# Editing a minibinder against a RelA/SpoT domain-containing protein

The target is a bacterial RelA/SpoT domain-containing protein.

Target sequence: MEIKEILQNQESQAAMKQDDITLIEIKDYIKKPKPNGYRSLHLIISVPIFLKDEKRDMKVEVQLRTIAMDFWASLEHKIRYKKNLSEDLQKELAEELLYCANQSAELDMKMQKIRNKI

Starting minibinder: MEEERELLDTEEFEVRHNLDDKEVPLKVKIRRFKEENGKVIRVDTVRVPGLGLKIIVKIPDDLEDEDEESNDIFEQILDAVFDLVQEVVLKYLQ

In silico complex, binder last:
């Protein structure tokens, strides 16, 4: 594919313009987890969208997690919205979830160090 | 977080999206809410299994009724996010 053909291709021009996103906010809950043990990286970005006759900036929230963090968040969400849990049981499960989040974060770090050696 | 909202409708489906040389399954959830002022808003959520990625976007009212524009907007957002994720993963999730 010749460079001239690439530059004249409208799909290539649209993809190049998509690289002009703006980072509005970063919330790093991986380095600074929430008190309940929630870990995730939250980004709020502005993405230029090219429509037929106009350009429009759209706000997009992006959440990034390891597999373990995502499973934990899904489990915590299910427990938070389960009806008819006693206050004592809610407290017990929250403490167990926090312990699991901390242990899982240590495992993620160890596995990351292993991957970095190869 | 956000104001209280009444959930009116939820649609869920799976689509395949081309990422580099591979097809990646995406799980899409479209929710519509009624706000306190009676206005209906649409919030789309995309999960990418295996990448720990969740994308959330509020769809403008003037674009909700255009299926072709919604698909084009969706693809442009995905492409921008995937490009960003490679840089962010290298910096924050190593």
């Amino acid at each position: 594919m010749e460079i001239k053909e690439i530059l004249q291709n409208q799909e290539s021009q649209a993809a190049m313009k998509q690289d002009d996103i703006t980072l509005i906010e970063i919330k790093d809950y991986i380095k600074k987890p929430k008190p309940n043990g929630y870990r995730s990286l939250h980004l709020i970005i502005s993405v230029p969208i090219f429509l037929k006759d106009e350009k429009r900036d759209m706000k997009v929230e992006v959440q990034l997690r390891t597999i373990a963090m995502d499973f934990w968040a899904s489990l915590e969400h299910k427990i938070r919205y389960k009806k008819n849990l006693s206050e004592d049981l809610q407290k017990e499960l929250a403490e167990e979830l926090l312990y699991c989040a901390n242990q899982s974060a240590e495992l993620d770090m160890k596995m990351q160090k292993i991957r970095n050696k190869i | 977080m956000e104001e209280e909202r009444e959930l009116l409708d939820t649609e869920e489906f799976e689509v395949r999206h081309n990422l580099d040389d591979k097809e990646v399954p995406l799980k899409v959830k479209i929710r519509r809410f009624k706000e306190e002022n009676g206005k209906v808003i649409r919030v789309d959520t995309v999960r990418v299994p295996g990448l720990g990625l969740k994308i959330i976007v509020k769809i403008p009212d003037d674009l909700e009724d255009e299926d072709e524009e919604s698909n084009d907007i969706f693809e442009q957002i995905l492409d921008a996010v995937f490009d960003l994720v490679q840089e962010v993963v290298l910096k924050y999730l190593q």

All structures and binding effects described here are computed, and only experiments could confirm them.

## Round 1: binder Ile55

The edit puts arginine in place of Ile55, a strand residue that grazes the target's Val60 and Glu61. The modelled interface deteriorates sharply. Arg55 only brushes target Glu61, and binder Pro60 loses its packing against target Met58. A long, charged side chain probably fits poorly beside the target's nonpolar Val60.

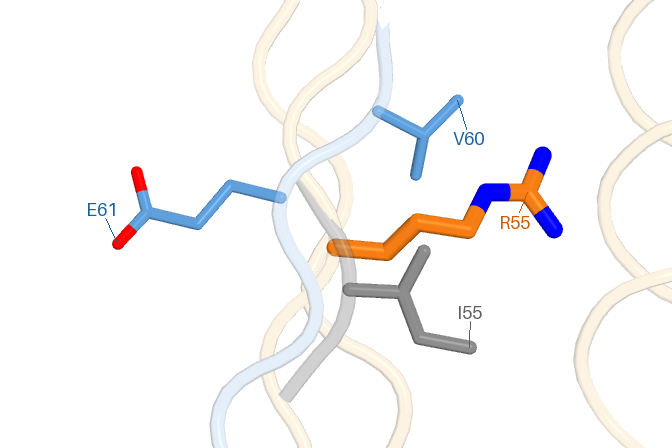
Arginine in place of binder Ile55 near target Val60 and Glu61, with the old side chain gray, the new one orange and target residues blue. Here and below, any dashes link polar atoms that lie close in one sampled model; the discussion ignores those that don't recur across predictions.

## Round 2: binder Leu53

Histidine goes in place of Leu53, which packs against the target's Leu64. The edit is predicted to be harmful. The binder shifts: His53 lies against target Arg65 and Thr66, and the backbone hydrogen bond of binder Lys54 moves from target Gln63 to Arg65. Losing the leucine-to-leucine contact seems to let the paired strands slip out of register.

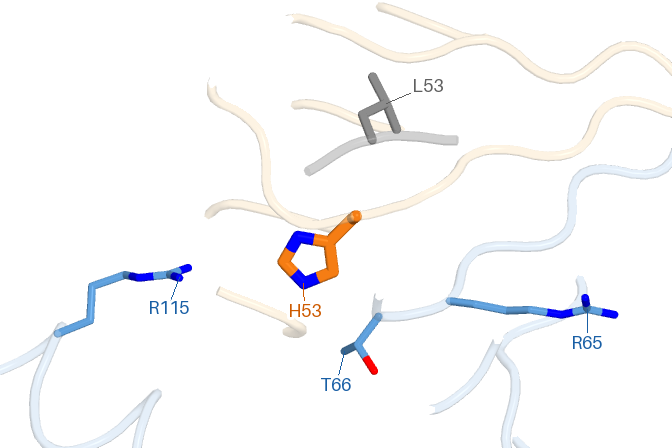
Histidine in place of binder Leu53, with target Arg65, Thr66 and Arg115 and the old binder overlaid on the new pose.

## Round 3: binder Gln76

Alanine goes in place of Gln76, a helix residue that rests on target Ile49 and hydrogen-bonds to the backbone of target Phe50. The modelled interface deteriorates. Ala76 scarcely reaches Ile49, and its methyl group cannot form the hydrogen bond. Both losses probably matter.

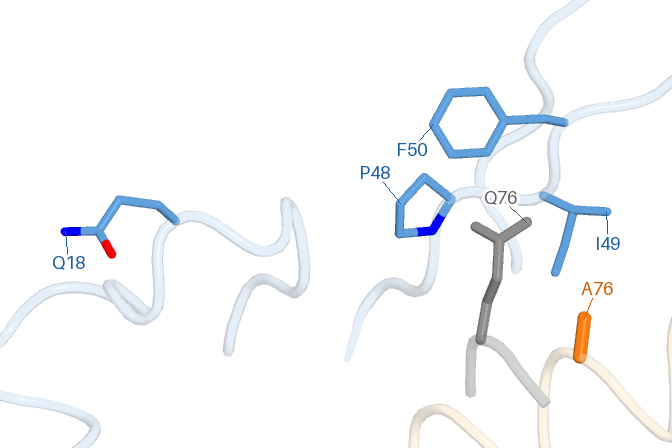
Alanine in place of binder Gln76, with target Pro48, Ile49 and Phe50.

## Round 4: binder Val81

This round puts tyrosine in place of Val81, which packs from the helix onto target Val62. The prediction is that this is very harmful. Tyr81 finds no lasting contact, the binder moves, and its Leu53 leaves target Leu64. The ring is probably too large for the space valine fills.

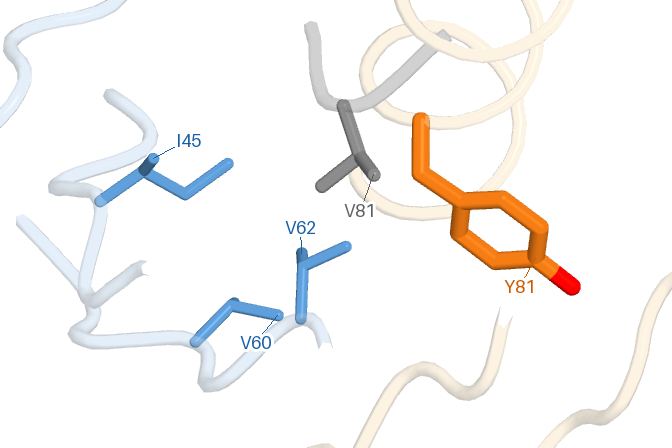
Tyrosine in place of binder Val81, with target Ile45, Val60 and Val62.

## Round 5: binder Ile56

Alanine goes in place of Ile56, which meets target Glu61 through both packing and a backbone hydrogen bond. The edit is predicted to be harmless. Ala56 gives up the packing but keeps the hydrogen bond, suggesting that the main chain does the important work here.

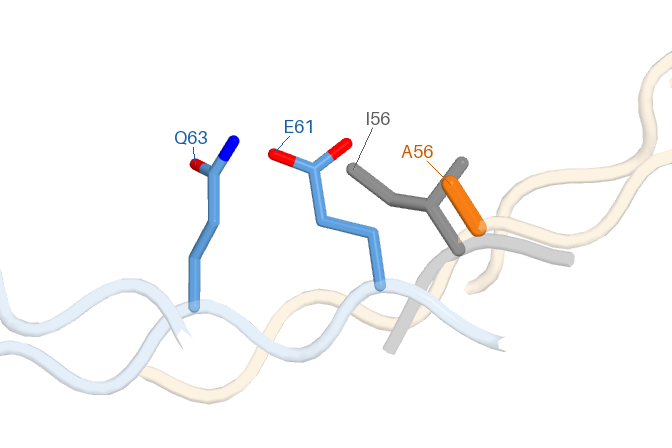
Alanine in place of binder Ile56, with target Glu61 and Gln63.

## Round 6: binder Ile56

Next comes proline in place of Ile56, the same partner of target Glu61. The modelled interface deteriorates greatly. The backbone hydrogen bond disappears and the binder shifts, leaving Pro56 in faint contact with target Val60 and Glu61. Unlike alanine, proline has no amide hydrogen to donate and bends poorly into a strand, which likely explains the contrast.

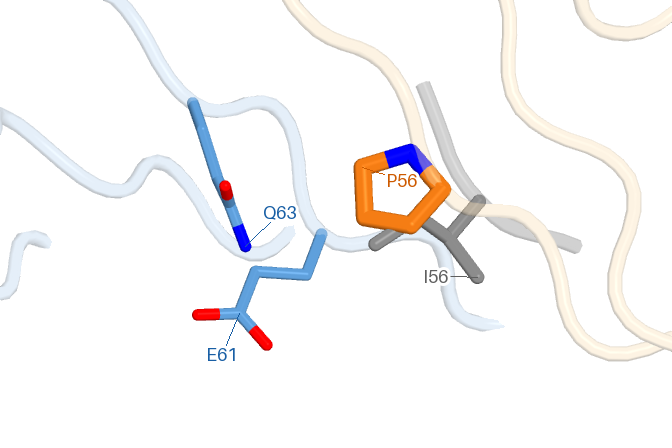
Proline in place of binder Ile56, with target Glu61 and Gln63.

## Round 7: binder Arg47 and Val85

Lysine goes in place of Arg47, which forms a salt bridge with target Asp70, and proline in place of Val85, which packs on target Leu64. The pair is predicted to be harmless. Lys47 preserves the charge and the bridge. Pro85 merely skims target Met16, but binder Leu93 now meets Leu64, perhaps making up the loss.

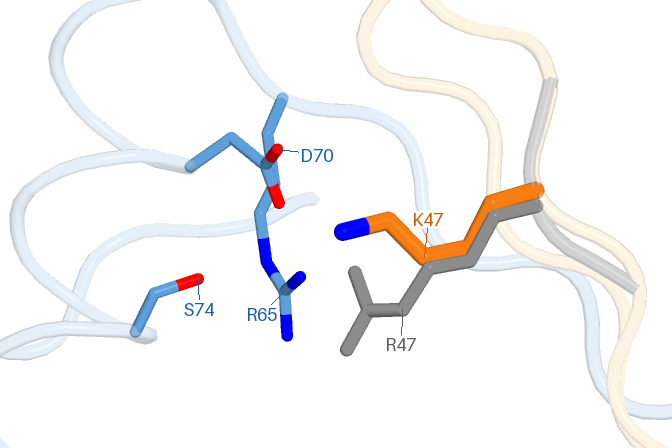
Lysine in place of binder Arg47, with target Arg65, Asp70 and Ser74.

## Round 8: binder Gly52 and Val57

Glutamine goes in place of Gly52, a loop residue with a backbone hydrogen bond to target Arg65. Glutamate goes in place of Val57, which lightly touches target residues 58 to 60. The modelled interface deteriorates. Gln52 loses the hydrogen bond, and Glu57 has no stable contact. The loop may need glycine's flexibility, or the charge may be unwelcome near target Val60; the round cannot separate the two.

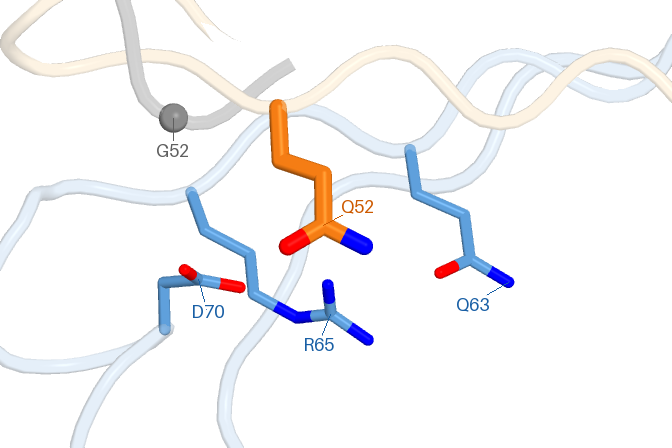
Glutamine in place of binder Gly52, with target Gln63, Arg65 and Asp70.

## Round 9: binder Lys58

The edit is glutamate in place of Lys58, a strand residue that grazes target Met58. The modelled interface improves, and this design becomes the running best. Glu58 brushes target Met58 and Lys59 without forming a salt bridge. A negative charge may suit the neighborhood of that lysine, though such faint contacts do not settle the reason.

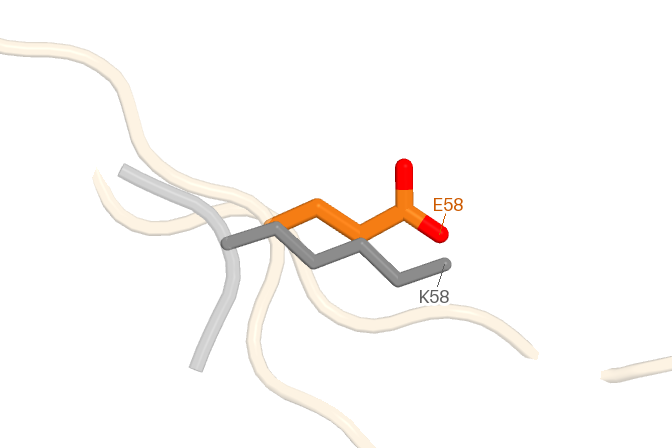
Glutamate in place of binder Lys58, with no target residue near enough to be drawn.

## Round 10: binder Lys54

Glutamate goes in place of Lys54, which packs on target Gln63, bonds to its backbone and sits near the like charge of target Arg65. The modelled interface is about unchanged, so the running best stands. Glu54 keeps the backbone bond and gains a salt bridge with Arg65. Exposed ion pairs often yield little because they compete with water, as may happen here.

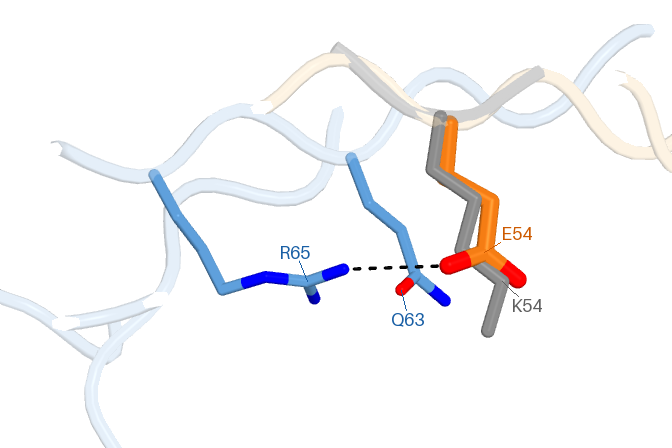
Glutamate in place of binder Lys54, with target Gln63 and Arg65.

## Round 11: binder Val81 and Glu87

Tryptophan goes in place of Val81, the partner of target Val62, and tyrosine in place of Glu87, which has no steady target contact. Together they are predicted to be harmful. The binder shifts, Trp81 only skims target Ile21 and Ile45, and Tyr87 finds no partner. Binder Val85 also leaves target Leu64. Crowding at position 81 would fit round 4, although Tyr87 may contribute.

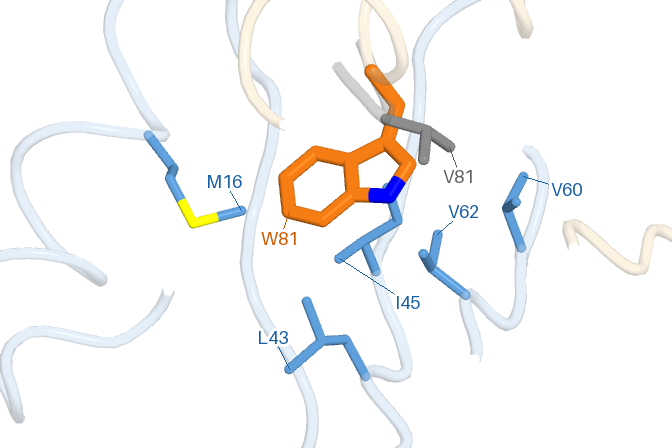
Tryptophan in place of binder Val81, with target Ile45, Val60 and Val62.

## Round 12: binder Ile55

Valine goes in place of Ile55, which lightly touches target Val60 and Glu61. This edit is predicted to be harmless. Val55 makes the same faint contacts, probably because it keeps the compact, branched, nonpolar character that arginine lacks.

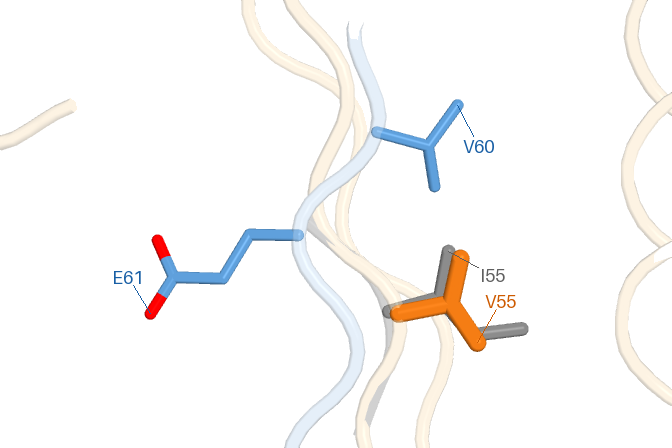
Valine in place of binder Ile55, with target Val60 and Glu61.

## Round 13: binder Gln86

The edit puts aspartate in place of Gln86, a helix residue without a regular target partner. The modelled interface holds level. Asp86 has no partner either, so the added charge apparently goes unfelt.

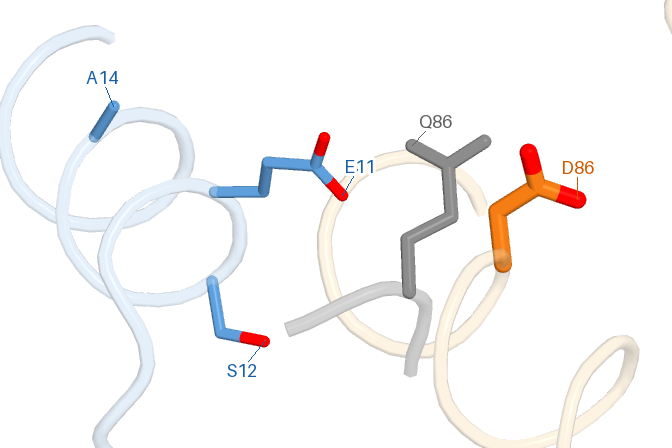
Aspartate in place of binder Gln86, with target Glu11, Ser12 and Ala14.

## Round 14: binder Lys54

Glutamine goes in place of Lys54, which lies against target Gln63 and near target Arg65. The change is predicted to be harmless. Gln54 retains the backbone bond and adds another hydrogen bond to Gln63. Positive, negative and neutral side chains fare alike here, pointing to the backbone bond as the contact that matters.

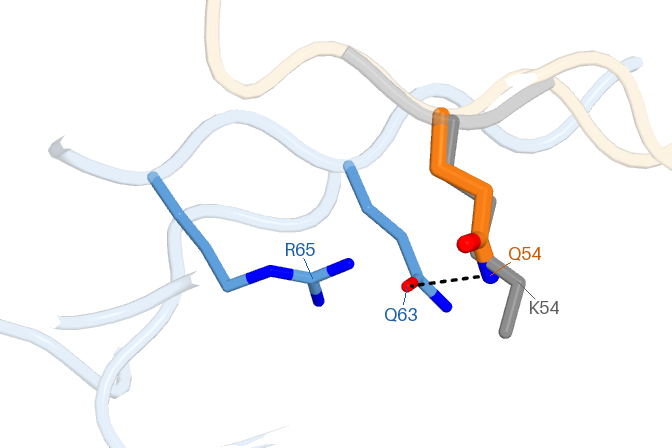
Glutamine in place of binder Lys54, with target Gln63 and Arg65.

## Round 15: binder Leu84

This round puts valine in place of Leu84, which packs from the helix onto target Ile45. The modelled interface stays much the same. Val84 rests on target Ile21 instead, and one nonpolar contact seems to stand in for the other.

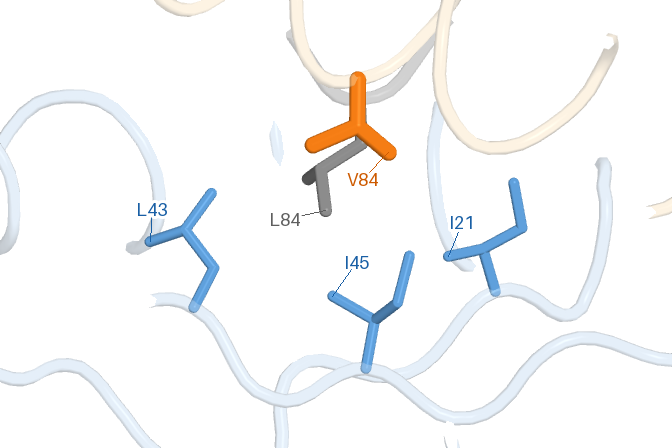
Valine in place of binder Leu84, with target Ile21, Leu43 and Ile45.

## Round 16: binder Asp44 and Leu53

Methionine goes in place of Asp44, which makes no lasting target contact, and phenylalanine in place of Leu53, the partner of target Leu64. The modelled interface deteriorates markedly. Phe53 still packs on Leu64, but the binder's helix loses two contacts: Ile77 with target Val60, and Val85 with Leu64. The ring may wedge the helix away, or Met44, which also lacks a target partner, may disturb the binder's fold.

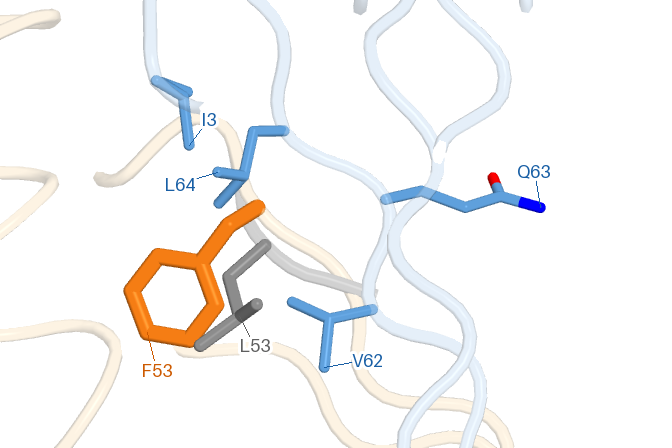
Phenylalanine in place of binder Leu53, with target Val62, Gln63 and Leu64.

## Round 17: binder Phe82

Isoleucine goes in place of Phe82, a helix residue with no consistent target contact. The edit is predicted to be harmless. Ile82 likewise stays clear of the target, and the aromatic ring appears dispensable.

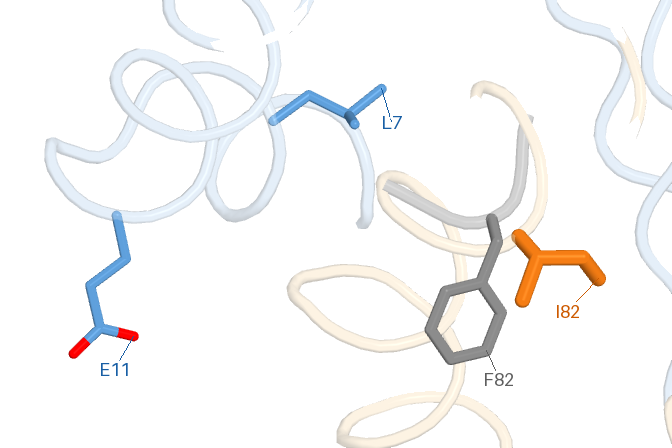
Isoleucine in place of binder Phe82, with target Leu7 and Glu11.

## Round 18: binder Asp72 and Phe82

Alanine goes in place of Asp72, which brushes target Phe50, and histidine in place of Phe82, which has no regular partner. The pair is predicted to be helpful, and both edits join Glu58 in the running best.

Neither new residue holds a target contact, but the helix makes new ones elsewhere. Binder Ala80 packs on target Asp19, binder Leu84 meets target Ser12, and binder Glu87 hydrogen-bonds to target Asn9. Some packing is lost, including that of binder Val81 on target Val62. The helix may settle differently, but the benefit cannot be assigned to either edit.

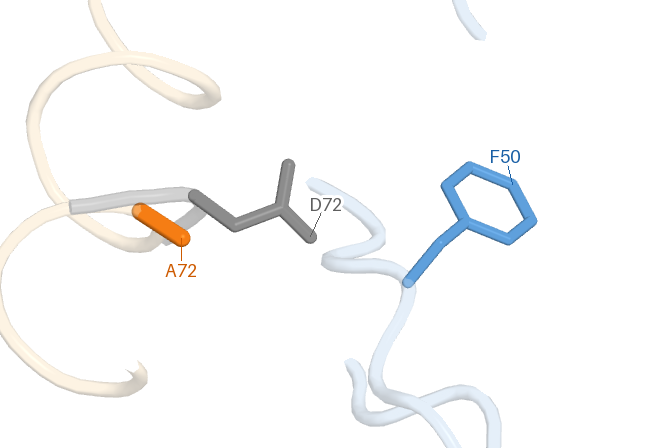
Alanine in place of binder Asp72, with target Phe50.

## Round 19: binder Arg32 and Ile55

Alanine goes in place of Arg32, a strand residue without a steady target contact, and valine in place of Ile55, which grazes target Val60 and Glu61. The combination is predicted to be very harmful. The binder shifts, Val55 takes over from Leu53 on target Leu64, and the backbone bond of binder Gly52 moves from target Arg65 to Ile67.

Valine alone is tolerated in round 12, so suspicion falls on Ala32, which has no target contact but might weaken the binder's fold. The running best has changed since then, however, so the cause remains uncertain.

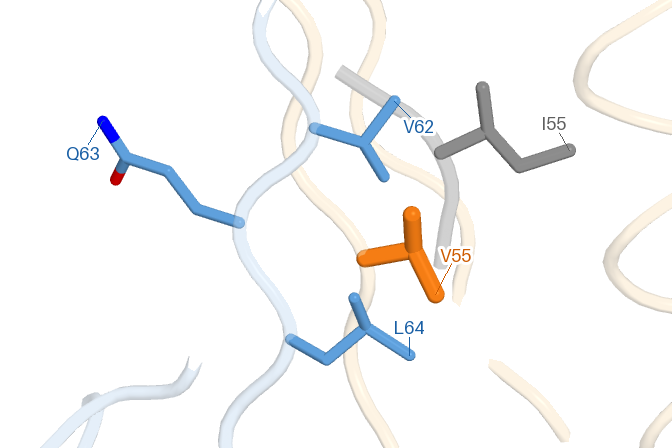
Valine in place of binder Ile55, with target Val62, Gln63 and Leu64 and the old binder overlaid on the new pose.

## The final design

The best design overall comes from round 18, with glutamate in place of Lys58, alanine in place of Asp72 and histidine in place of Phe82. Its interface is modelled with confidence and is predicted to be far better than the starting one.

Final sequence: MEEERELLDTEEFEVRHNLDDKEVPLKVKIRRFKEENGKVIRVDTVRVPGLGLKIIVEIPDDLEDEDEESNAIFEQILDAVHDLVQEVVLKYLQ

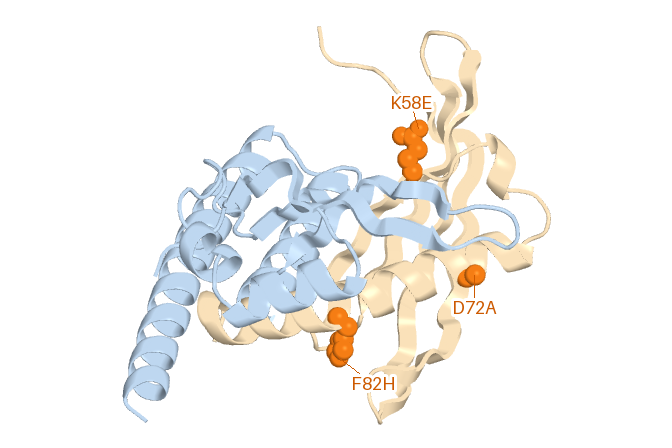
The final complex, with the target pale blue, the binder pale orange and the side chains that differ from the start as orange spheres.

## What this target wants from a binder

The predictions favor a binder that pairs with the target's strand, its Gly52, Lys54 and Ile56 forming backbone hydrogen bonds to target Arg65, Gln63 and Glu61. Side chains can vary at binder positions 54 and 56, but proline at 56 is to be avoided.

Beside that strand, they favor modest nonpolar side chains on the binder: leucine at 53 against target Leu64, isoleucine or valine at 55, and valine at 81. Designs with rings at 53 or 81, or arginine at 55, all fare worse. In the final model, the binder's helix also covers target Ile49, Val60 and Leu64 with Ile73, Ile77, Val85 and Val88, while its Tyr92 packs among target Ile3, Ile6, Ile30 and Leu41.

Among the binder's polar residues, the predictions favor glutamine at 76 to reach the backbone of target Phe50, and glutamate over lysine at 58. Either arginine or lysine at 47 can pair with target Asp70. Ala72 and His82 are favored as a pair despite having no steady target contact, so residues outside the contact surface deserve attention too.